The target is a DUF1801 domain-containing protein from Flavobacteriaceae.

Target sequence: MDNSKKVETYFQENHLFKEGIATLRNLAHKTEATETFKWHAPVYTINNKNVFWIARFKNHFGLGFFNGVLLSDPKKVLENAQEGKTFAMRHWKFTKNDEIDEEGVLSYMLEALENQKKGIDAKALRK

Starting nanobody, numbered sequentially along the chain: EVQLVESGGGLVQPGGSLRLSCAASGRTVRFLATGWFRQAPGQEREFVALIRRLTGVADYSDSAKGRFTISRDNAKNTVYLQMNSLKPEDTGVYFCAAVDFDENGKVYWGQGTQVTVSS

Backbone model:
């Protein structure tokens, strides 16, 4: 599939955070999410609904949760990376390849997937 | 049916404070989150603050940060919004909304409480 090739290319490209996003990808593969490619990044879906994405940037990498405002966030790590621009999306940022809390990240991914399976969607709060 | 009832609105001078309450009545439900939204005449409803009910982790709009504090009392099934340093632009109807954990993310809305900040 064209998206499968784009995803492989994204993770194989040399980058400062290549190892970090590979770790995040391995965690995503432990879930039931379907891996695809949207908006120039790997996107993880369930029932054809976007749940989270993995991305790398010049000075950080991490995950974005499309309905992140509704995650419980017990570790208090979620940020609104585009302050004032989005109601629901929240990000978990890392600045070093070896700082990933793998158990924590997996727990957040599983919560986000379960919320999506239950139909929990922040759009309901914008009406 | 679950009903959310807001209280604590009123008329206040600029620089003043108000504390809003959002109490749930009816059957007991587990809420994932409860938040406050506001609407001025002729404007879209906008997000103010939200608290995750299980963890107490709060989230704020840019306009609320530093001035407003959301809190919870799970024993009373009530969420509060402490509003300090109020400005005329904070004027509007304040609605609480709660997201049901068990009913596929069903959202309950209150009827709203008027907040007027005027000299």
């Amino acid at each position: 599939m064209d998206n499968s090739k784009k995803v492989e290319t994204y993770f194989q490209e040399n980058h400062l955070f290549k190892e970090g996003i590979a770790t995040l990808r391995n965690l995503a593969h432990k879930t039931e999410a379907t891996e695809t490619f949207k908006w120039h990044a790997p996107v993880y879906t369930i029932n054809n609904k976007n749940v989270f994405w993995i991305a790398r940037f010049k000075n950080h990498f991490g995950l974005g949760f499309f309905n992140g405002v509704l995650l419980s966030d017990p570790k208090k790590v979620l940020e609104n990376a585009q302050e004032g621009k989005t109601f629901a999306m929240r990000h978990w940022k890392f600045t070093k390849n070896d700082e990933i809390d793998e158990e924590g990240v997996l727990s957040y991914m599983l919560e986000a997937l379960e919320n999506q399976k239950k139909g929990i969607d922040a759009k309901a709060l914008r009406k | 049916e679950v009903q959310l009832v807001e209280s604590g609105g009123g008329l206040v001078q600029p620089g003043g404070s108000l504390r809003l309450s959002c109490a749930a009545s009816g059957r007991t439900v587990r809420f994932l989150a409860t938040g406050w939204f506001r609407q001025a005449p002729g404007q879209e409803r906008e997000f103010v603050a939200l608290i995750r009910r299980l963890t107490g982790v709060a989230d704020y709009s840019d306009s609320a940060k530093g001035r407003f504090t959301i809190s919870r009392d799970n024993a009373k099934n009530t969420v509060y919004l402490q509003m300090n340093s109020l400005k005329p632009e904070d004027t509007g109807v304040y609605f609480c909304a709660a997201v049901d954990f068990d009913e596929n993310g069903k959202v309950y809305w209150g009827q709203g409480t008027q907040v007027t900040v005027s000299s």

All structures and binding outcomes here are computed predictions; none comes from an experiment.

What does T55→L in the binder's CDR2 do?

Prediction: Computed binding goes down sharply. T55 hydrogen-bonds to the backbone of target S72 and rests against S72 and P74. Leucine is larger and has no hydroxyl, which may explain the loss, though the candidate cannot be placed reliably on the target.

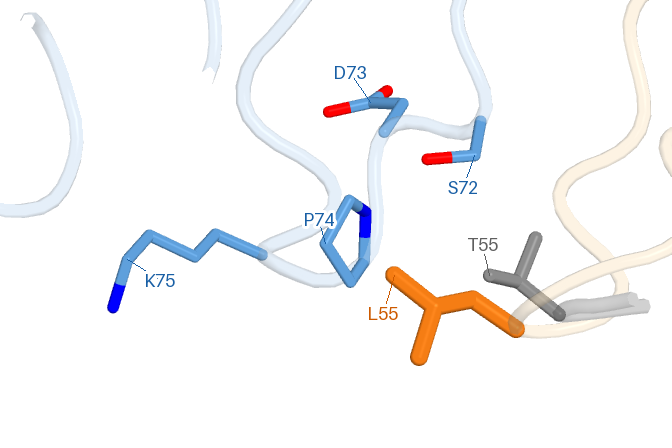
T55→L overlaid on the earlier pose near target S72 and P74, with the old side chain gray, the new one orange and target residues blue. Only one of the repeated predictions is pictured each time, with dashes for its possible hydrogen bonds; the description keeps to bonds found in a majority of the models.

How does F101→V/V107→L in CDR3 compare with the starting design?

Prediction: It comes out far behind in the prediction. F101 only grazes target K118, while V107 lies against target A124 and L125. The new binding mode is uncertain, and the effects of shrinking one side chain and enlarging the other cannot be separated.

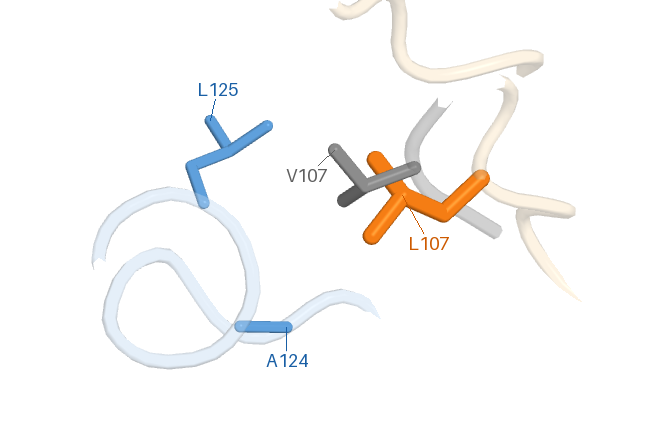
V107→L beside target A124 and L125.

What follows from L32→F/R52→Y, in CDR1 and CDR2?

Prediction: Predicted affinity falls steeply, and no dependable complex emerges. L32 meets target L70 and I120, and R52 hydrogen-bonds to the backbone of target G68, V69 and L71. Tyrosine probably cannot reproduce that network, but phenylalanine may also fit poorly.

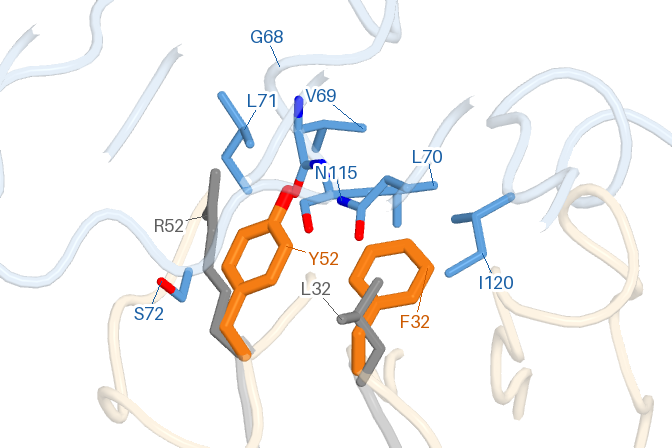
L32→F/R52→Y overlaid on the earlier pose near target G68–S72 and I120.

What about T55→L/V57→Y in CDR2?

Prediction: The pair is expected to reduce affinity greatly. V57 sits against target D73 and K76, next to where T55 holds S72. The new pose is unresolved, and since T55→L is very costly alone, this says little about tyrosine.

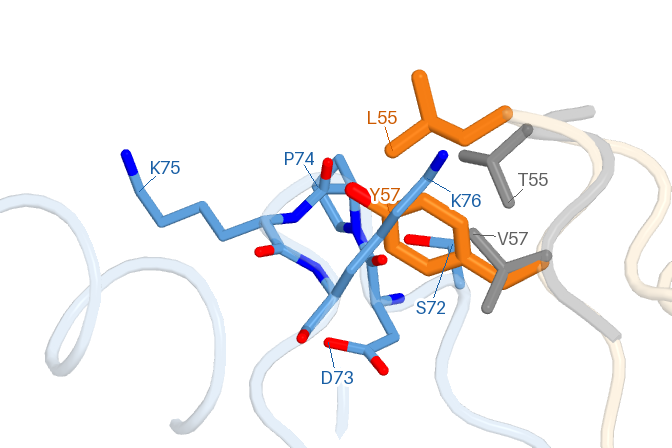
T55→L/V57→Y overlaid on the earlier pose along target S72–K76.

How does A33→Y/T55→I fare?

Prediction: Computed binding goes down a long way, leaving no trustworthy pose. A33 in CDR1 just brushes target L70, and tyrosine needs far more room. Isoleucine keeps threonine's branching but lacks its hydroxyl for target S72. Either mutation could be responsible.

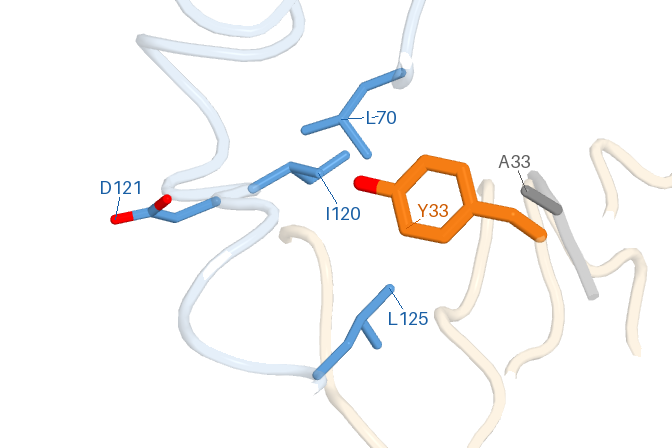
A33→Y near target L70, I120 and L125.

What happens with D59→G in CDR2?

Prediction: There is a large fall in predicted affinity. Glycine removes the salt bridge to target R90 and may loosen the binder's backbone. The candidate's placement is uncertain, but the result suggests that this side chain helps anchor the interface.

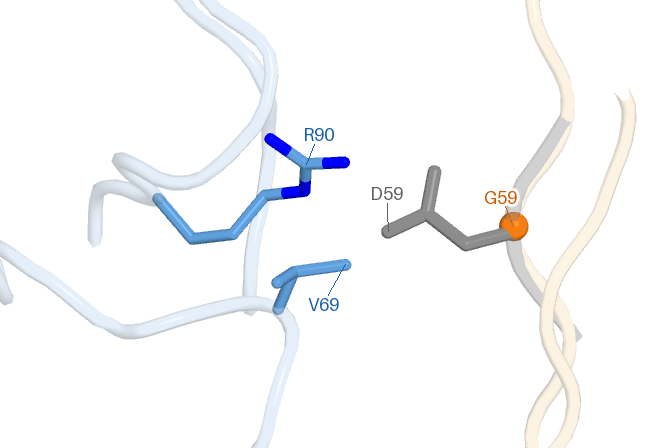
D59→G overlaid on the earlier pose near target V69 and R90.

And with D59→N?

Prediction: Predicted affinity falls, though less than with glycine. N59 hydrogen-bonds to target R90 and touches V69, while some contacts of binder L50 and R52 shift from V69 to L70. A neutral amide seems to be only a partial substitute for the charge pairing.

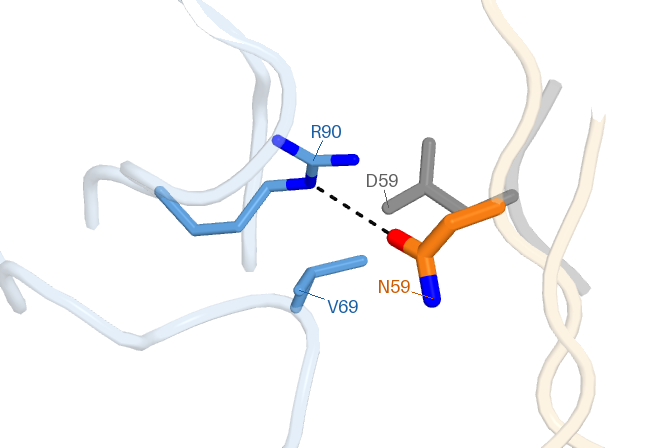
D59→N beside target V69 and R90.

What is the effect of G56→D/E103→K, in CDR2 and CDR3?

Prediction: The candidate comes out ahead in the prediction and replaces the starting design as the running best. Neither position makes steady contact with the target before or after, so the contacts do not explain the gain.

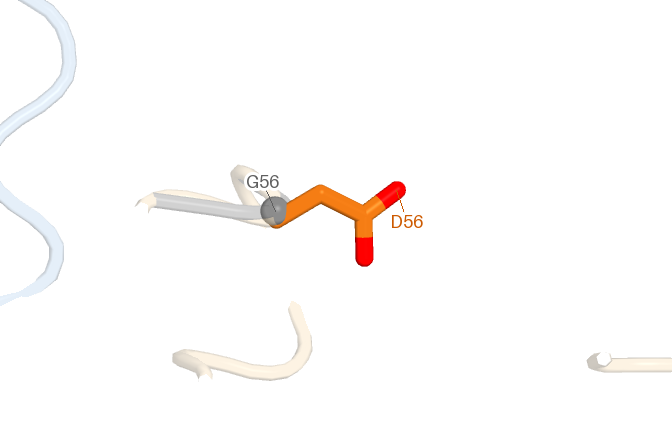
G56→D, with no target residue close enough to be drawn.

On this background, what does L32→F/R52→L do?

Prediction: Computed binding goes down heavily, with no reliable pose. L32's fit against target L70 and I120 is altered, and a leucine side chain cannot supply R52's hydrogen bonds to the target backbone. With L32→F again present, the cost of losing arginine is not isolated.

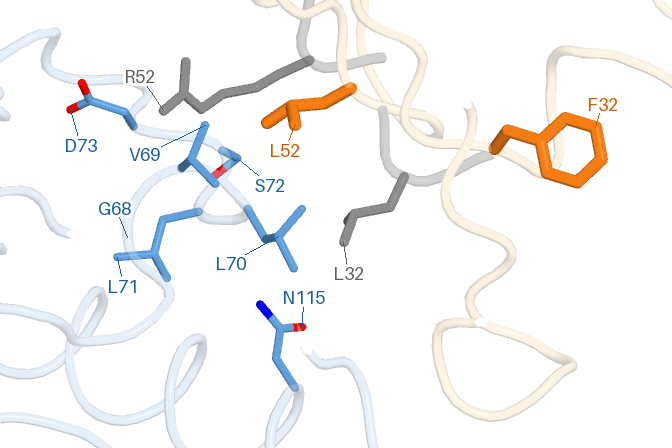
L32→F/R52→L near target G68–D73 and N115.

What does A33→L in CDR1 change?

Prediction: Predicted affinity rises strongly, making this the running best. Where alanine brushes only target L70, leucine lightly reaches V69, L70 and L125. Binder F101 now settles against target L70, N115 and I120, while binder L32 leaves I120 and F37 leaves F87. The benefit may come largely from this rearranged hydrophobic packing.

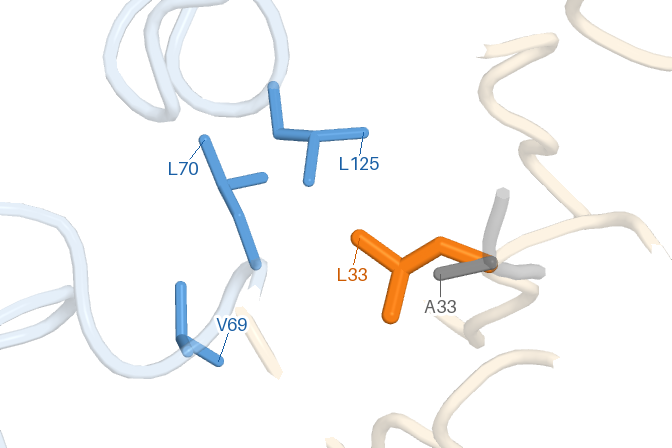
A33→L among target V69, L70 and L125.

How does T55→S/V99→L, in CDR2 and CDR3, compare?

Prediction: It is expected to enhance affinity and becomes the running best. S55 keeps the hydrogen bond to target S72's backbone but gives up threonine's packing. L99 extends valine's contact with target L125 to include I120, and binder L33 closes on L125 as framework W109 withdraws. The longer reach plausibly helps, though neither mutation is tested alone.

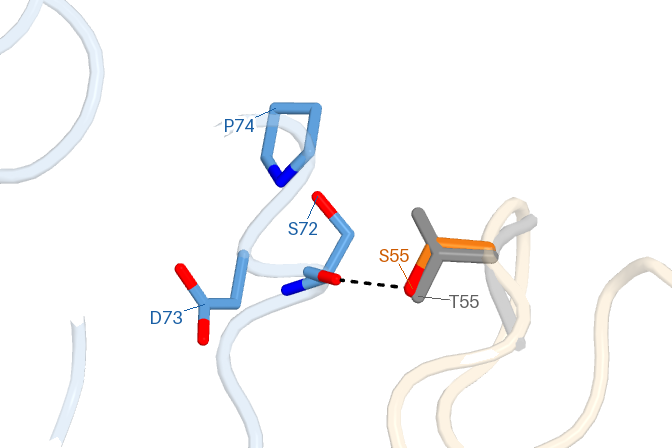
T55→S beside target S72, D73 and P74.

What does V107→L in CDR3 do on its own?

Prediction: Computed binding goes down. Valine's close fit with target A124 and L125 becomes a glancing touch. Binder L33, L50 and L99 also lose contact with target L125, F87 and I120, respectively, suggesting that the extra bulk unsettles the surrounding cluster.

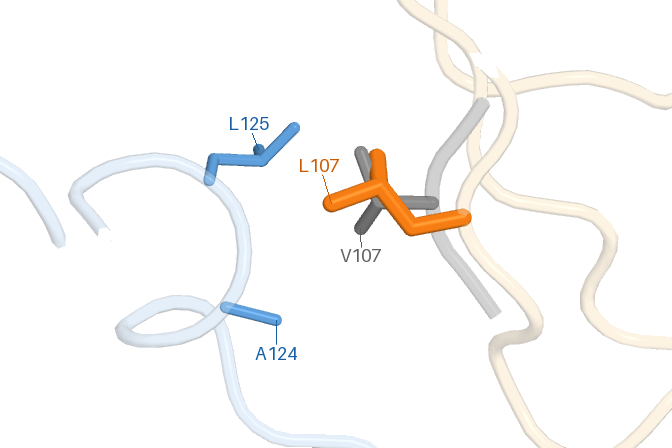
V107→L next to target A124 and L125.

What if L33→A/L99→V restores the original residues at these positions?

Prediction: Predicted affinity falls. Position 33 no longer reaches target L125, and position 99 keeps L125 but loses I120. Binder W109 returns to L125, but R53's salt bridge with target E111 disappears. Together, the leucines appear to fill this hydrophobic surface better.

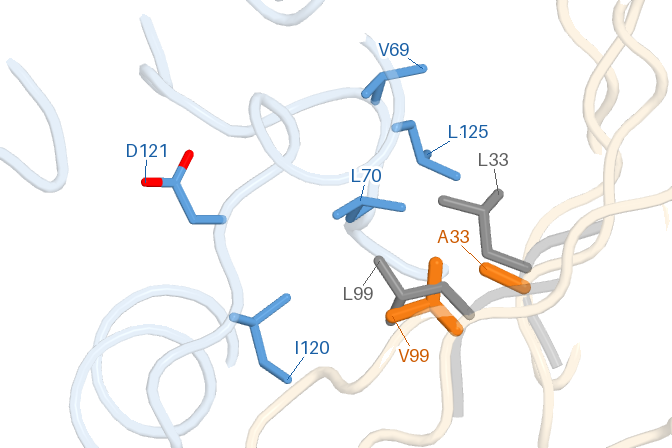
L33→A/L99→V near target L70, I120 and L125.

How does L50→D/R52→K in CDR2 turn out?

Prediction: The candidate ends up far behind in the prediction. D50 forms a salt bridge with target R90 but forfeits leucine's contacts with F87 and L125. K52 hydrogen-bonds to the backbone of target V69 in place of G68 and L71, and remains near the like-charged R90. The new ion pair apparently cannot make up for these losses.

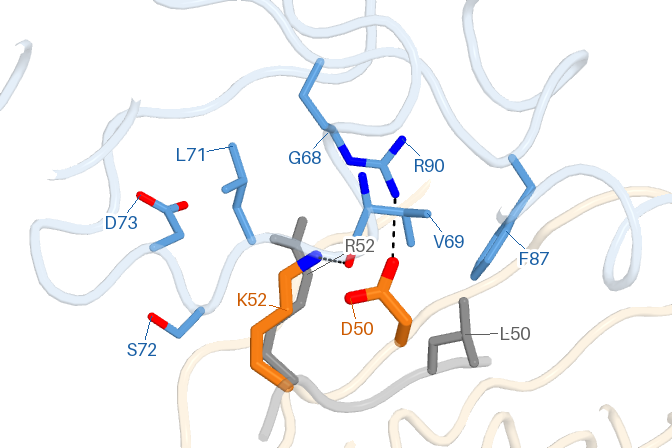
L50→D/R52→K near target G68, V69, L71, F87 and R90.

What comes of V57→S in CDR2?

Prediction: The mutation is expected to reduce affinity. Serine adds a hydrogen bond to target D73 but loses valine's contact with K76, and binder R52 loses its bond to the G68 backbone. Nonpolar coverage may be worth more here than a polar bond that competes with water.

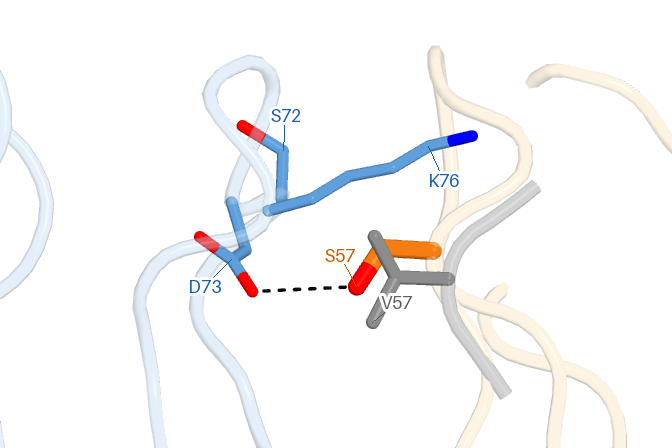
V57→S beside target S72, D73 and K76.

What is the outcome of L50→Y/V107→T, in CDR2 and CDR3?

Prediction: Computed binding goes down substantially. Y50 keeps target F87 but trades L125 for V69. T107 still meets target A124 and L125, now bringing a hydroxyl to a nonpolar patch. Either change could weaken the hydrophobic cluster.

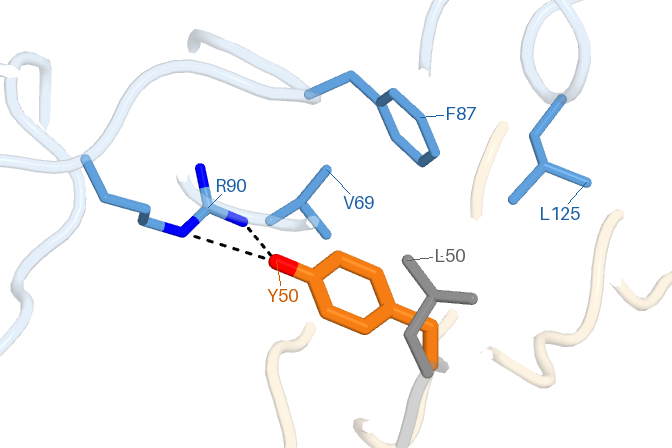
L50→Y near target V69, F87, R90 and L125.

The best design overall carries A33→L/T55→S/G56→D/V99→L/E103→K. It comes out far ahead of the start in the prediction, with a confidently modelled interface.

Final sequence: EVQLVESGGGLVQPGGSLRLSCAASGRTVRFLLTGWFRQAPGQEREFVALIRRLSDVADYSDSAKGRFTISRDNAKNTVYLQMNSLKPEDTGVYFCAALDFDKNGKVYWGQGTQVTVSS

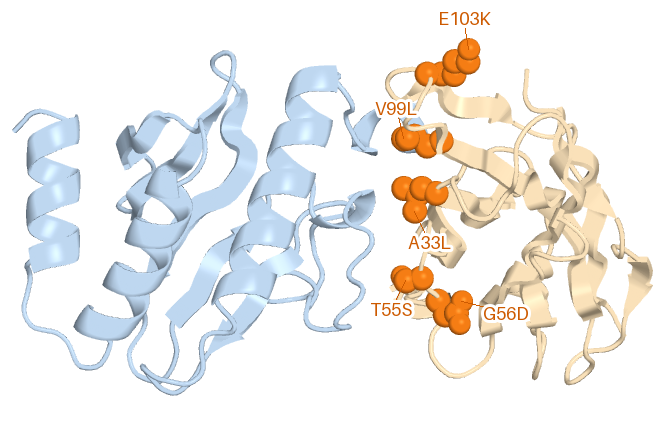
The whole final complex, with the target pale blue, the binder pale orange and side chains that differ from the start as orange spheres.

The predictions favor a closely fitted hydrophobic cover over target L70, F87, I120, A124 and L125. On the binder, that means leucine at 33, 50 and 99, a compact valine at 107 and the aromatic F101, supported by framework F37 and F47.

Along the target's G68–K76 stretch, they favor keeping R52 for backbone hydrogen bonds, a small hydroxyl-bearing residue at 55 and valine at 57. Binder D59 should stay negatively charged to pair with target R90, and R53 adds a modelled salt bridge to target E111. D56 and K103 are favored as a pair, with no contact to account for it.

The changes to avoid are leucine at 55 or 107, serine at 57 and loss of the charge at 59. Replacing L32, L50, R52 or F101, or putting tyrosine at 33, also fares poorly in the predictions, though only in combinations that leave each mutation's share unknown.